# An antibody Fv against bacterial aspartate carbamoyltransferase

Target, bacterial aspartate carbamoyltransferase: MQLCCAIPSAAQPTPQPAMRASPSSTPATGRASIPRRLCWIPFTIREELGQLDGLTVTLVGDLKHGRTVHSLVQLLALHNVRLNYVSPESLRLPAALQAQLAAAGVEQRQQPDLAAVLPETDVLYVTRVQKERFTDMAEYERIQGSYVINAALLRSARERMIVMHPLPRVGEIDMEVDNDPRAAYFRQMEYGMFVRMALLALVLGKA

Starting Fv, numbered sequentially along each chain: VH: EVQLQQSGAELVKAGASVKLSCPASGLTSTNGLSHWVKQRPEQGLEWIGRIFLYFGSTKFDPKFQGKATITADTSSNTAYLQLSSLTSEDTAVYYCARELQRGMEYWGQGTTLTVSS VL: DIQMTQSSSSFSVSLGDRVTITCKATEDIRRFLAWYQQKPGSAPRLLISGASNLETGVPSRFSGSGSGKDYTLSITSLQTEDVATYYCQQYFTDPPTFGGGTKLEIK

Modelled complex:
Amino acid sequence: MQLCCAIPSAAQPTPQPAMRASPSSTPATGRASIPRRLCWIPFTIREELGQLDGLTVTLVGDLKHGRTVHSLVQLLALHNVRLNYVSPESLRLPAALQAQLAAAGVEQRQQPDLAAVLPETDVLYVTRVQKERFTDMAEYERIQGSYVINAALLRSARERMIVMHPLPRVGEIDMEVDNDPRAAYFRQMEYGMFVRMALLALVLGKA
Amino acid sequence: EVQLQQSGAELVKAGASVKLSCPASGLTSTNGLSHWVKQRPEQGLEWIGRIFLYFGSTKFDPKFQGKATITADTSSNTAYLQLSSLTSEDTAVYYCARELQRGMEYWGQGTTLTVSS
Amino acid sequence: DIQMTQSSSSFSVSLGDRVTITCKATEDIRRFLAWYQQKPGSAPRLLISGASNLETGVPSRFSGSGSGKDYTLSITSLQTEDVATYYCQQYFTDPPTFGGGTKLEIK
């Protein structure tokens, strides 16, 4: 968490002349995969919108089972942001995590309907809702397609809003949205590569 | 099954106002956008404006600013178009249409408005 | 505002023909383009959205293509029920705007 936030804008350390560079395709720890994915989300937001503070971030989809989402909301909570949670009732962000964030003073809003929060949203972070995650098939059928990001929905969104997704998608973002200038998820992947290289350089610089 | 059953034909005097209705069935009353489209005899389609059903916020083509008002009643799942200060230029067929995903997927049958002088 | 131009206002066609209708935007509309079919006395019907996505229930003889400013609607093996007026519409920026329409008439 803090290592990702501590990457400075000049975070590309030049190799010391006396340092031995060691190429590594893997992180220093075997459990770093999820924290590394988290680093590029705040970085992407800063690159696209200039800042994190004062922004409204809406997370939509399966917020119960996504461990990346749980860590992401904790990371975002270190900044002055407003969080909106949009999910099926059975897939809500865990109440214990919401209570933890509330105790830390984080402004949060739970809303089953994406349309309710979209006009105030600066960052729309989209996750997949999977049929197999439901025990009540009537609930799945009621919400099937409700969280698809498409042209009609984006008509109510801010011009400067960005859409983010960890990719690959499976239909939760309509293919037409790829053509919308607000679609940041391909640029997000590019930023993710940059952040991973910076983290590797920082770790090697400490060795 | 989705149906947009528009109100019947209107004959109205110049200078008056009219309010056209577009009740919908088979759709949720807050889902998507409701559009209004004008078609004069032997002419093309003109977009008037839309209402975002969840918020009630509207957008209009600039040439209909001040002429057209669009509202919706979520309890009756009905969109409305009000036209003011009617002139012979307002004689047309008016369509409502619902956009859910991409473009106007569902259309009403149209309401013919005739403005008499 | 983005203007949409359909260069032909009408075509004389024969059954079984391949027909191509063109539509040009004044600005890049990033494939946010729809095609509508309208038969006399009826409301328009959405055929294609996103420049090339065929709507449910629309026959496979219809197809759309294009990018940037230039778009086409194609009908292979024209049928009697395809005789109608066809409108393109951009929905990239507000106000969404229609082309002037292209009417198909039997020779």
């Amino acid at each position: 968490m803090q290592l990702c936030c501590a990457i400075p804008s000049a975070a590309q350390p030049t190799p010391q002349p006396a340092m031995r560079a060691s190429p590594s395709s893997t992180p220093a720890t075997g459990r770093a995969s999820i924290p590394r994915r988290l680093c590029w989300i705040p970085f992407t937001i800063r690159e696209e919108l200039g800042q994190l503070d004062g922004l409204t971030v809406t997370l939509v989809g399966d917020l119960k089972h996504g461990r990346t989402v749980h860590s992401l909301v904790q990371l975002l909570a270190l900044h002055n942001v407003r969080l909106n949670y949009v999910s099926p009732e059975s897939l809500r962000l865990p109440a214990a995590l919401q209570a933890q964030l509330a105790a830390a003073g984080v402004e949060q809003r739970q809303q089953p309907d994406l349309a309710a929060v979209l006009p105030e949203t600066d960052v729309l972070y989209v996750t997949r809702v999977q049929k197999e995650r439901f025990t009540d098939m009537a609930e799945y059928e009621r919400i099937q397609g409700s969280y698809v990001i498409n042209a009609a929905l984006l008509r109510s969104a801010r011009e400067r809003m960005i859409v983010m997704h960890p990719l690959p998608r499976v239909g939760e973002i309509d293919m037409e949205v790829d053509n919308d200038p607000r679609a940041a998820y391909f640029r997000q992947m590019e930023y993710g590569m940059f952040v991973r290289m910076a983290l590797l350089a920082l770790v090697l610089g400490k060795a | 099954e989705v149906q947009l059953q528009q109100s019947g034909a209107e004959l109205v005097k110049a200078g008056a106002s009219v309010k056209l209705s577009c009740p919908a069935s088979g759709l949720t009353s807050t889902n998507g956008l409701s559009h209004w489209v004008k078609q004069r005899p032997e002419q093309g389609l003109e977009w008037i404006g839309r209402i975002f059903l969840y918020f009630g916020s509207t957008k209009f083509d600039p040439k209909f600013q001040g002429k057209a008002t669009i509202t919706a009643d979520t309890s009756s799942n009905t969109a409305y178009l009000q036209l003011s200060s009617l002139t012979s230029e307002d004689t047309a067929v008016y369509y409502c249409a619902r956009e859910l995903q991409r473009g106007m997927e569902y259309w009403g049958q149209g309401t013919t408005l005739t403005v008499s002088s | 505002d983005i203007q949409m131009t359909q260069s032909s206002s009408s075509f004389s066609v024969s059954l079984g023909d391949r027909v191509t209708i063109t539509c040009k935007a004044t600005e890049d509309i990033r494939r946010f383009l729809a095609w509508y079919q309208q038969k006399p006395g009826s409301a328009p019907r959405l055929l294609i959205s996103g420049a090339s996505n065929l709507e449910t229930g629309v026959p496979s003889r219809f197809s759309g293509s294009g990018s940037g400013k230039d778009y086409t609607l194609s009908i292979t093996s024209l049928q009697t029920e395809d005789v109608a007026t066809y409108y393109c519409q951009q929905y990239f920026t507000d106000p969404p705007t229609f082309g002037g329409g292209t009417k198909l008439e039997i020779k």

Every structure and binding outcome described here is a computational prediction, not a measurement.

## Heavy-chain p.Gly32Ser/p.Phe55Trp

In the starting baseline, heavy-chain Gly32 in CDR-H1 makes no lasting contact, while Phe55 in CDR-H2 rests against target Ala115, Ala116 and Pro119. The p.Gly32Ser/p.Phe55Trp mutant is predicted to gain affinity and becomes the baseline.

Ser32 also stays clear of the target. Trp55 covers target Ala116 and Pro119 and hydrogen-bonds to the Ala115 backbone. Its indole plausibly suits this helical patch by combining a nonpolar face with an NH donor, although the changes are not tested separately. Elsewhere, heavy-chain Gln101 gains a backbone hydrogen bond with target Ala151, and light-chain Tyr91 loses one to target Arg155.

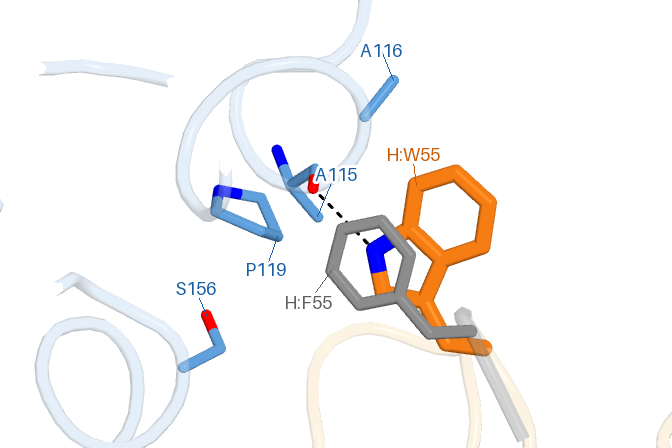
Heavy-chain p.Phe55Trp beside target Ala115, Ala116 and Pro119, with the old side chain gray, the new one orange and target residues blue. Throughout, dashed lines are the polar contacts of just the one model drawn; a bond that most other predictions lack is treated as absent in the text.

## Heavy-chain p.Tyr54Glu, light-chain p.Tyr91Ile/p.Phe92Val

Heavy-chain Tyr54 lies over target Asp113, Ala115 and Ala116, hydrogen-bonding to Asp113. In CDR-L3, light-chain Tyr91 touches target Arg155 and hydrogen-bonds to Glu176, while Phe92 meets target Pro181. Should these changes be adopted, the target is expected to be held far more weakly, so the baseline stands.

No reliable placement emerges. Losing the aromatic rings and bringing a carboxylate near target Asp113 could both contribute.

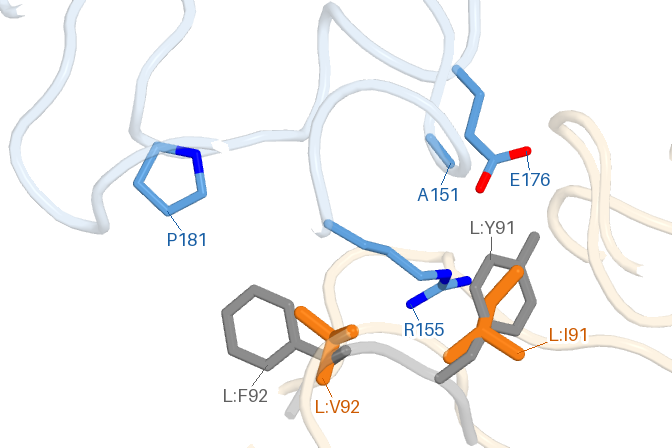
Light-chain p.Tyr91Ile/p.Phe92Val overlaid on the baseline pose, near target Arg155, Glu176 and Pro181.

## Heavy-chain p.Leu100Gln/p.Gln101Glu, light-chain p.Tyr91Asn

In CDR-H3, heavy-chain Leu100 grazes target Asn150 and Ala152, and Gln101 pairs its backbone with those of target Ala151 and Ala152. Light-chain Tyr91 contacts target Arg155 and Glu176. Where these changes are made, predicted affinity climbs, and the mutant becomes the baseline.

Gln100 and Glu101 keep their predecessors' contacts. Asn91 leaves target Glu176 but restores the backbone hydrogen bond to Arg155. Target Glu176 loses contact with light-chain Phe32 and gains hydrogen bonds from light-chain Ser49 and Asn53. Heavy-chain Asn31 reaches target Leu153, and heavy-chain Arg50 no longer crowds the like-charged target Arg155. Better polar pairing may explain the gain, but no single change can be credited.

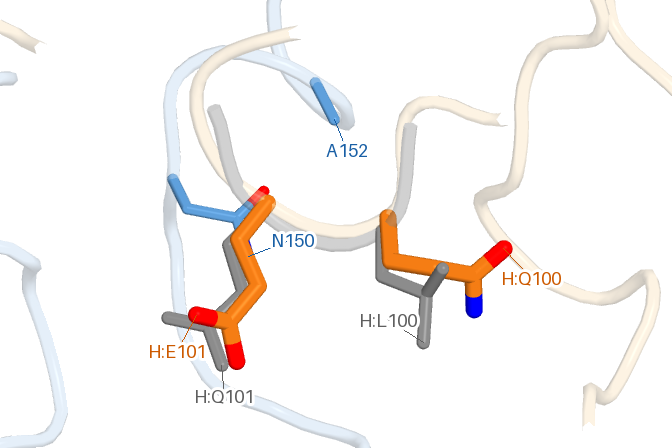
Heavy-chain p.Leu100Gln/p.Gln101Glu beside target Asn150 and Ala152.

## Heavy-chain p.Phe52Arg/p.Tyr54His

Heavy-chain Phe52 leans on target Ser156, and Tyr54 covers target Asp113, Ala115 and Ala116. Here p.Phe52Arg/p.Tyr54His sharply lowers predicted binding, and neither change is kept.

The model finds no convincing arrangement. Arginine brings positive charge toward target Arg155, and histidine offers the alanines a smaller, more polar ring; either might weaken the fit.

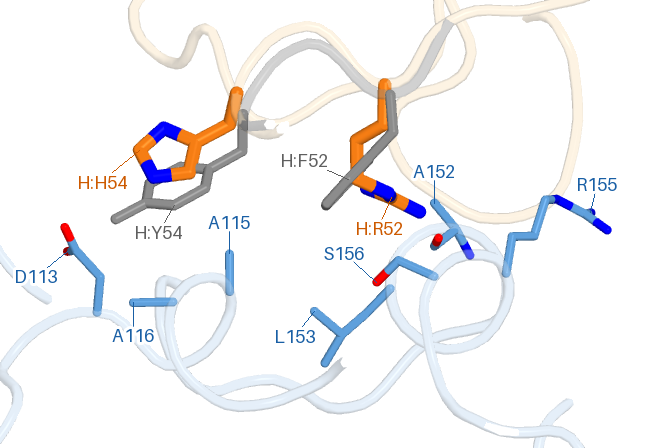
Heavy-chain p.Phe52Arg/p.Tyr54His overlaid on the baseline pose, near target Asp113, Ala115, Arg155 and Ser156.

## Heavy-chain p.Arg50Glu/p.Trp55Arg, light-chain p.Arg31Leu

Heavy-chain Arg50 only brushes target Arg155, as light-chain Arg31 does target Asn179. Heavy-chain Trp55 occupies the target's Ala115, Ala116 and Pro119 patch. Edited this way, the binder is predicted to bind much less strongly, and the baseline remains.

Its position becomes uncertain. Glu50 might complement target Arg155, but any benefit is hidden, perhaps by the cost of placing charged Arg55 on a nonpolar surface.

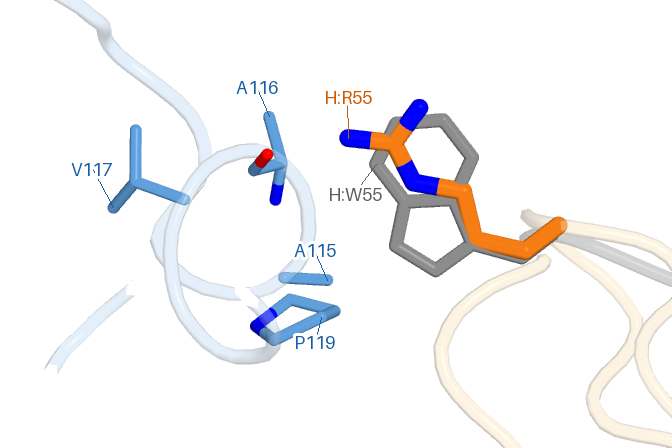
Heavy-chain p.Trp55Arg overlaid on the baseline pose, near target Ala115, Ala116 and Pro119.

## Heavy-chain p.Trp55Pro, light-chain p.Ser49Thr

Heavy-chain Trp55 hydrogen-bonds to the target Ala115 backbone and covers Ala116 and Pro119. Light-chain Ser49, a framework residue, hydrogen-bonds to target Glu176. Seemingly, this mutant's predicted affinity is about the same as the baseline's, and it is not carried forward.

Thr49 retains the hydroxyl and its bond. Pro55 touches only target Ala115, and heavy-chain Tyr54 lifts off both alanines, while heavy-chain Arg50 and Phe52 settle against target Arg155 and Leu153, respectively. This repacking may compensate, suggesting that the indole is dispensable.

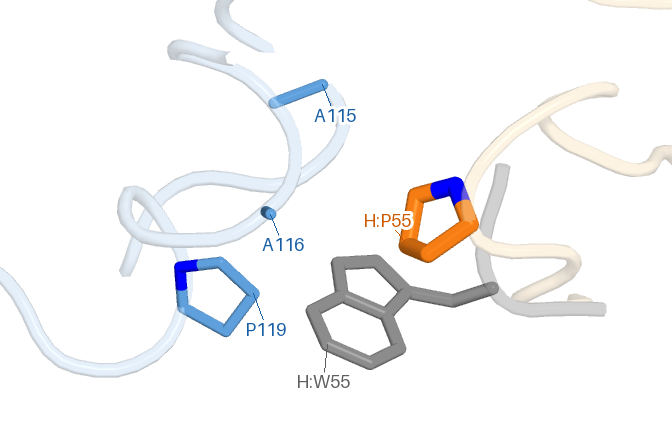
Heavy-chain p.Trp55Pro beside target Ala115, Ala116 and Pro119.

## Heavy-chain p.Glu99His, light-chain p.Ser49Ala

Heavy-chain Glu99 sits against target Ala152 and forms a salt bridge with Arg155; light-chain Ser49 bonds to target Glu176. The mutant is predicted to lose much of its affinity and is set aside.

No dependable pose results. Histidine lacks the negative charge and alanine the hydroxyl, so both charged target residues probably lose a partner.

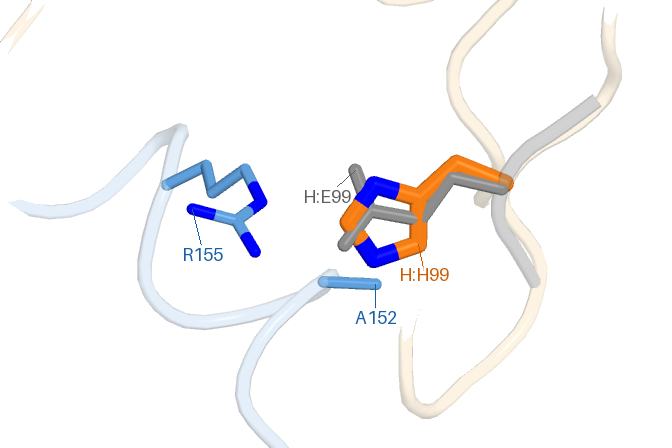
Heavy-chain p.Glu99His overlaid on the baseline pose, near target Ala152 and Arg155.

## Heavy-chain p.Phe52Ser/p.Arg102Tyr, light-chain p.Phe32Met

Heavy-chain Phe52 contacts target Ser156, and Arg102 forms salt bridges with target Asp174 and Glu176. Light-chain Phe32 rests on target Asn179 and Asp180. Should these changes be adopted, the modelled hold on the target is far weaker, so the baseline stays.

The binding geometry is unresolved. Tyrosine cannot balance the acidic pair, a plausible cost alongside the loss of both phenyl rings.

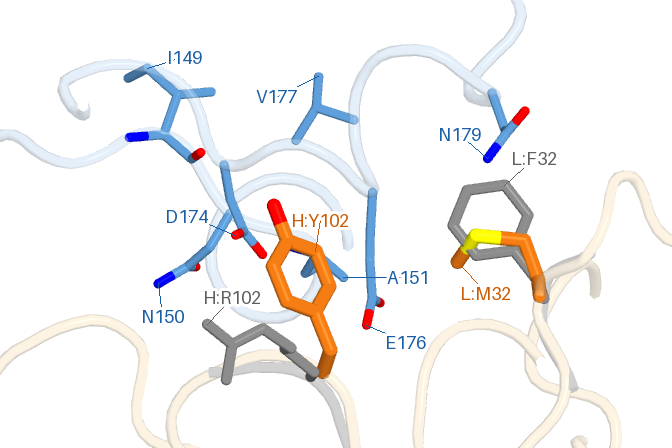
Heavy-chain p.Arg102Tyr and light-chain p.Phe32Met overlaid on the baseline pose, near target Asp174, Glu176 and Asn179.

## Heavy-chain p.Phe52Asn/p.Glu99Ile/p.Arg102Ser

Heavy-chain Phe52 meets target Ser156, while Glu99 and Arg102 pair with target Arg155 and Asp174/Glu176, respectively. Where these changes are made, predicted affinity falls steeply, and they are dropped.

The Fv docks differently. Asn52 hydrogen-bonds to target Glu120 and the Ala116 backbone, but Ile99 and Ser102 make no sustained contact. The new bonds apparently cannot replace the salt bridges.

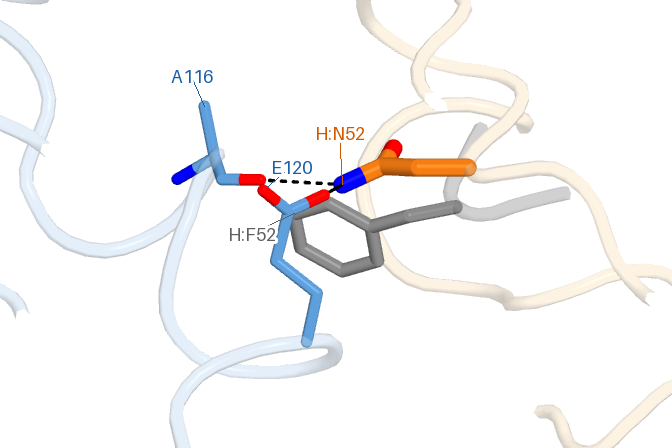
Heavy-chain p.Phe52Asn near target Ala116 and Glu120, with the baseline binder overlaid on the new pose.

## Heavy-chain p.Gln100Lys, light-chain p.Arg30Met/p.Ser49Tyr

Heavy-chain Gln100 skims target Asn150 and Ala152. Light-chain Arg30 hydrogen-bonds to the target Asn179 backbone and touches Pro181, while Ser49 bonds to target Glu176. Here the changes greatly lower computed binding, leaving the baseline in place.

The complex is poorly defined. Methionine lacks arginine's donor groups, tyrosine may be too long to position its hydroxyl like serine, and Lys100 adds a charge of uncertain effect.

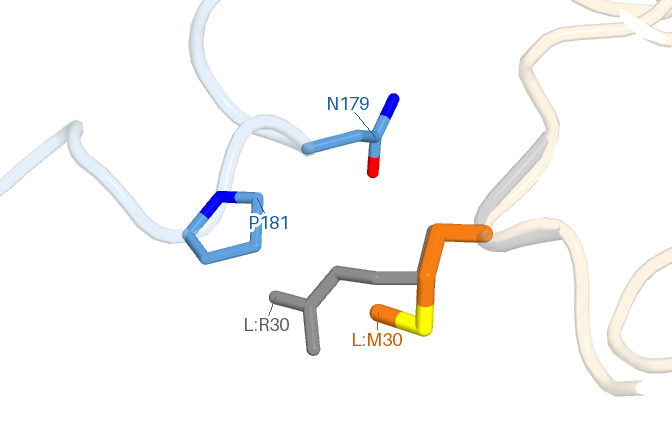
Light-chain p.Arg30Met overlaid on the baseline pose, near target Asn179 and Pro181.

## Heavy-chain p.Leu33Phe/p.Tyr54Arg/p.Arg102Glu

Heavy-chain Leu33 fits against target Ala152 and Arg155, Tyr54 against target Asp113, Ala115 and Ala116, and Arg102 against target Asp174 and Glu176. So edited, the binder is expected to bind far less strongly, and the mutant is discarded.

It has no credible placement. Repulsion between Glu102 and the acidic pair is a likely factor, though bulk at 33 or the missing ring at 54 may also matter.

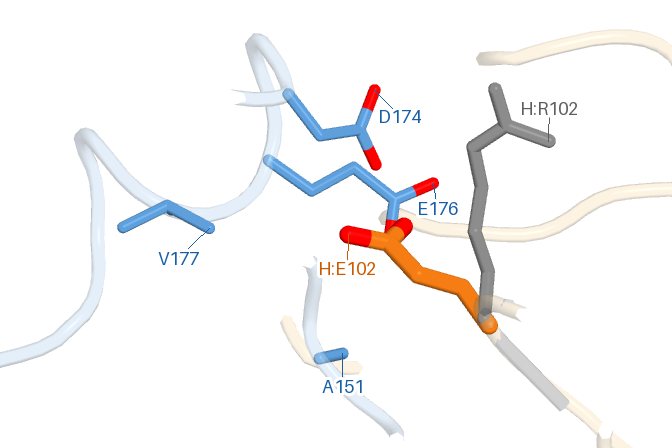
Heavy-chain p.Arg102Glu overlaid on the baseline pose, near target Asp174 and Glu176.

## Heavy-chain p.Asn31Phe/p.Phe52Ala, light-chain p.Phe32Asn

Heavy-chain Asn31 and Phe52 touch target Leu153 and Ser156, respectively; light-chain Phe32 covers target Asn179 and Asp180. Seemingly, predicted affinity is much lower than that of the baseline, which is retained.

No trustworthy pose appears. Phe31 could in principle suit a leucine, but shrinking the other aromatic residues probably removes packing from both chains.

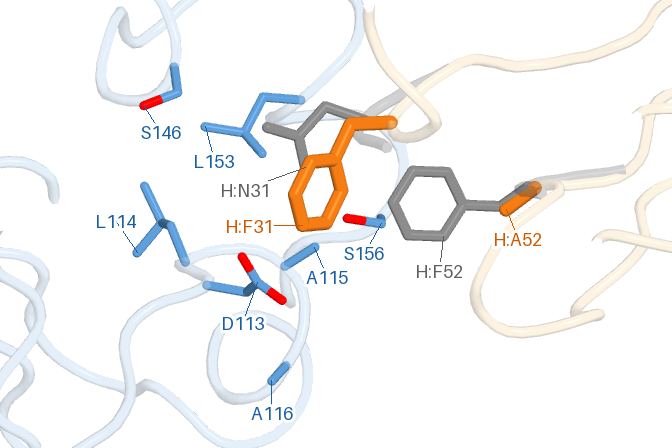
Heavy-chain p.Asn31Phe/p.Phe52Ala overlaid on the baseline pose, near target Leu153 and Ser156.

## Heavy-chain p.Leu33Val/p.Tyr54Thr/p.Arg102Phe

Heavy-chain Leu33 adjoins target Ala152 and Arg155, Tyr54 spans target Asp113, Ala115 and Ala116, and Arg102 bridges target Asp174 and Glu176. The mutant is predicted to lose affinity heavily and is not adopted.

Its orientation is unsettled. Valine and threonine may fall short of their partners, and phenylalanine, like the other replacements at 102, supplies no positive charge.

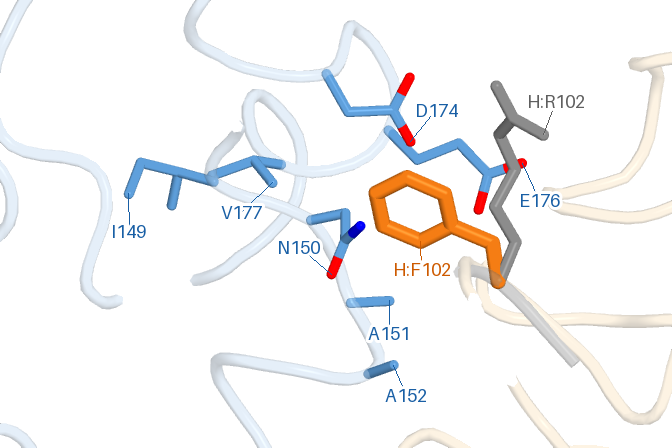
Heavy-chain p.Arg102Phe overlaid on the baseline pose, near target Asp174 and Glu176.

## Heavy-chain p.Trp55Tyr/p.Gln100Lys

Heavy-chain Trp55 engages target Ala115, Ala116 and Pro119, while Gln100 lightly touches target Asn150 and Ala152. Should this pair be adopted, the target is predicted to be held far more weakly, so the baseline continues.

The pose is unreliable, and the old contacts do not explain why. Since proline is tolerated at 55 and Lys100 appears in another weakened mutant, lysine is a suspect, but it is never tested alone.

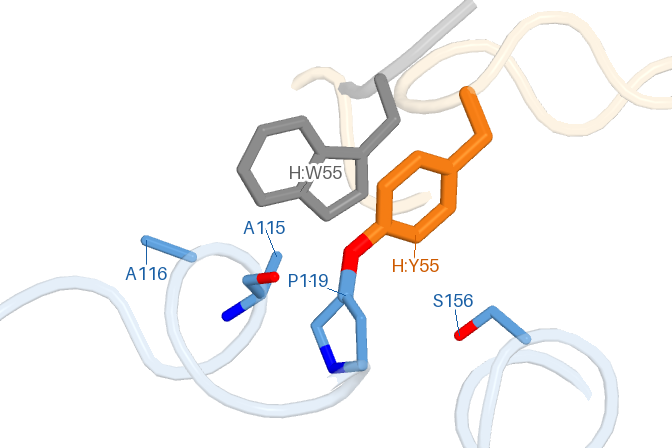
Heavy-chain p.Trp55Tyr beside target Ala115, Ala116 and Pro119.

## Light-chain p.Ser49Arg/p.Gly50Pro

Light-chain Ser49 and the backbone of Gly50, in CDR-L2, both hydrogen-bond to target Glu176. Where p.Ser49Arg/p.Gly50Pro is made, predicted affinity drops sharply, and the baseline is unchanged.

The Fv cannot be placed with assurance. Proline has no backbone NH to donate, and arginine, despite its complementary charge, may be too large here.

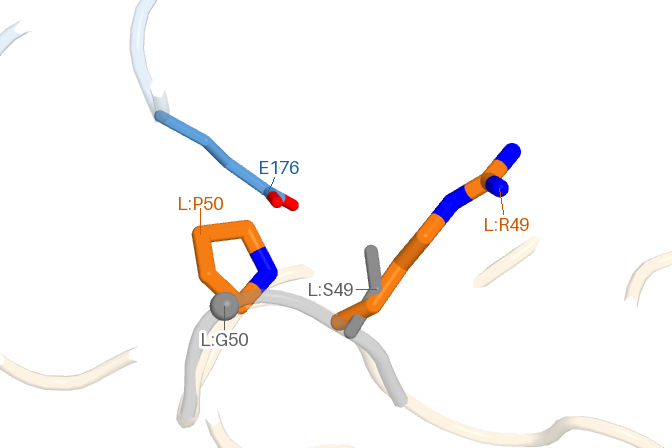
Light-chain p.Ser49Arg/p.Gly50Pro overlaid on the baseline pose, near target Glu176.

## What the target asks of a binder

The best design carries heavy-chain p.Gly32Ser/p.Phe55Trp/p.Leu100Gln/p.Gln101Glu and light-chain p.Tyr91Asn. Its predicted binding is far better than the starting Fv's, with moderate confidence in the modelled interface.

Its sequence: VH: EVQLQQSGAELVKAGASVKLSCPASGLTSTNSLSHWVKQRPEQGLEWIGRIFLYWGSTKFDPKFQGKATITADTSSNTAYLQLSSLTSEDTAVYYCAREQERGMEYWGQGTTLTVSS VL: DIQMTQSSSSFSVSLGDRVTITCKATEDIRRFLAWYQQKPGSAPRLLISGASNLETGVPSRFSGSGSGKDYTLSITSLQTEDVATYYCQQNFTDPPTFGGGTKLEIK

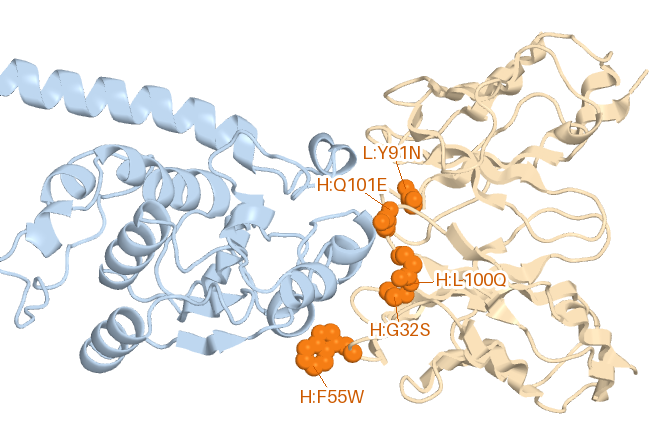
The whole final complex, with the target pale blue, the binder pale orange and side chains that differ from the start as orange spheres.

Because the changes come in groups, individual preferences remain inferences. The predictions favor matched charges in CDR-H3: an acid at heavy-chain 99 for target Arg155 and arginine at 102 for target Asp174 and Glu176, with the backbone at 101 pairing with target Ala151 and Ala152. In the light chain, they favor donors around target Glu176, namely serine or threonine at 49, glycine's backbone at 50 and asparagine at 53, together with a compact asparagine at 91 beside target Arg155.

The favored packing uses heavy-chain Leu33 and aromatics at 52 and 54 over target Ala152, Ser156 and the Asp113 to Ala116 stretch, with tryptophan or proline at 55. Light-chain Arg30, Phe32 and Phe92 cover target Asn179 to Pro181. The predictions argue against neutralizing or reversing the salt-bridging charges, stripping away these rings, crowding target Glu176 and, more tentatively, placing positive charge at heavy-chain 55 or 100.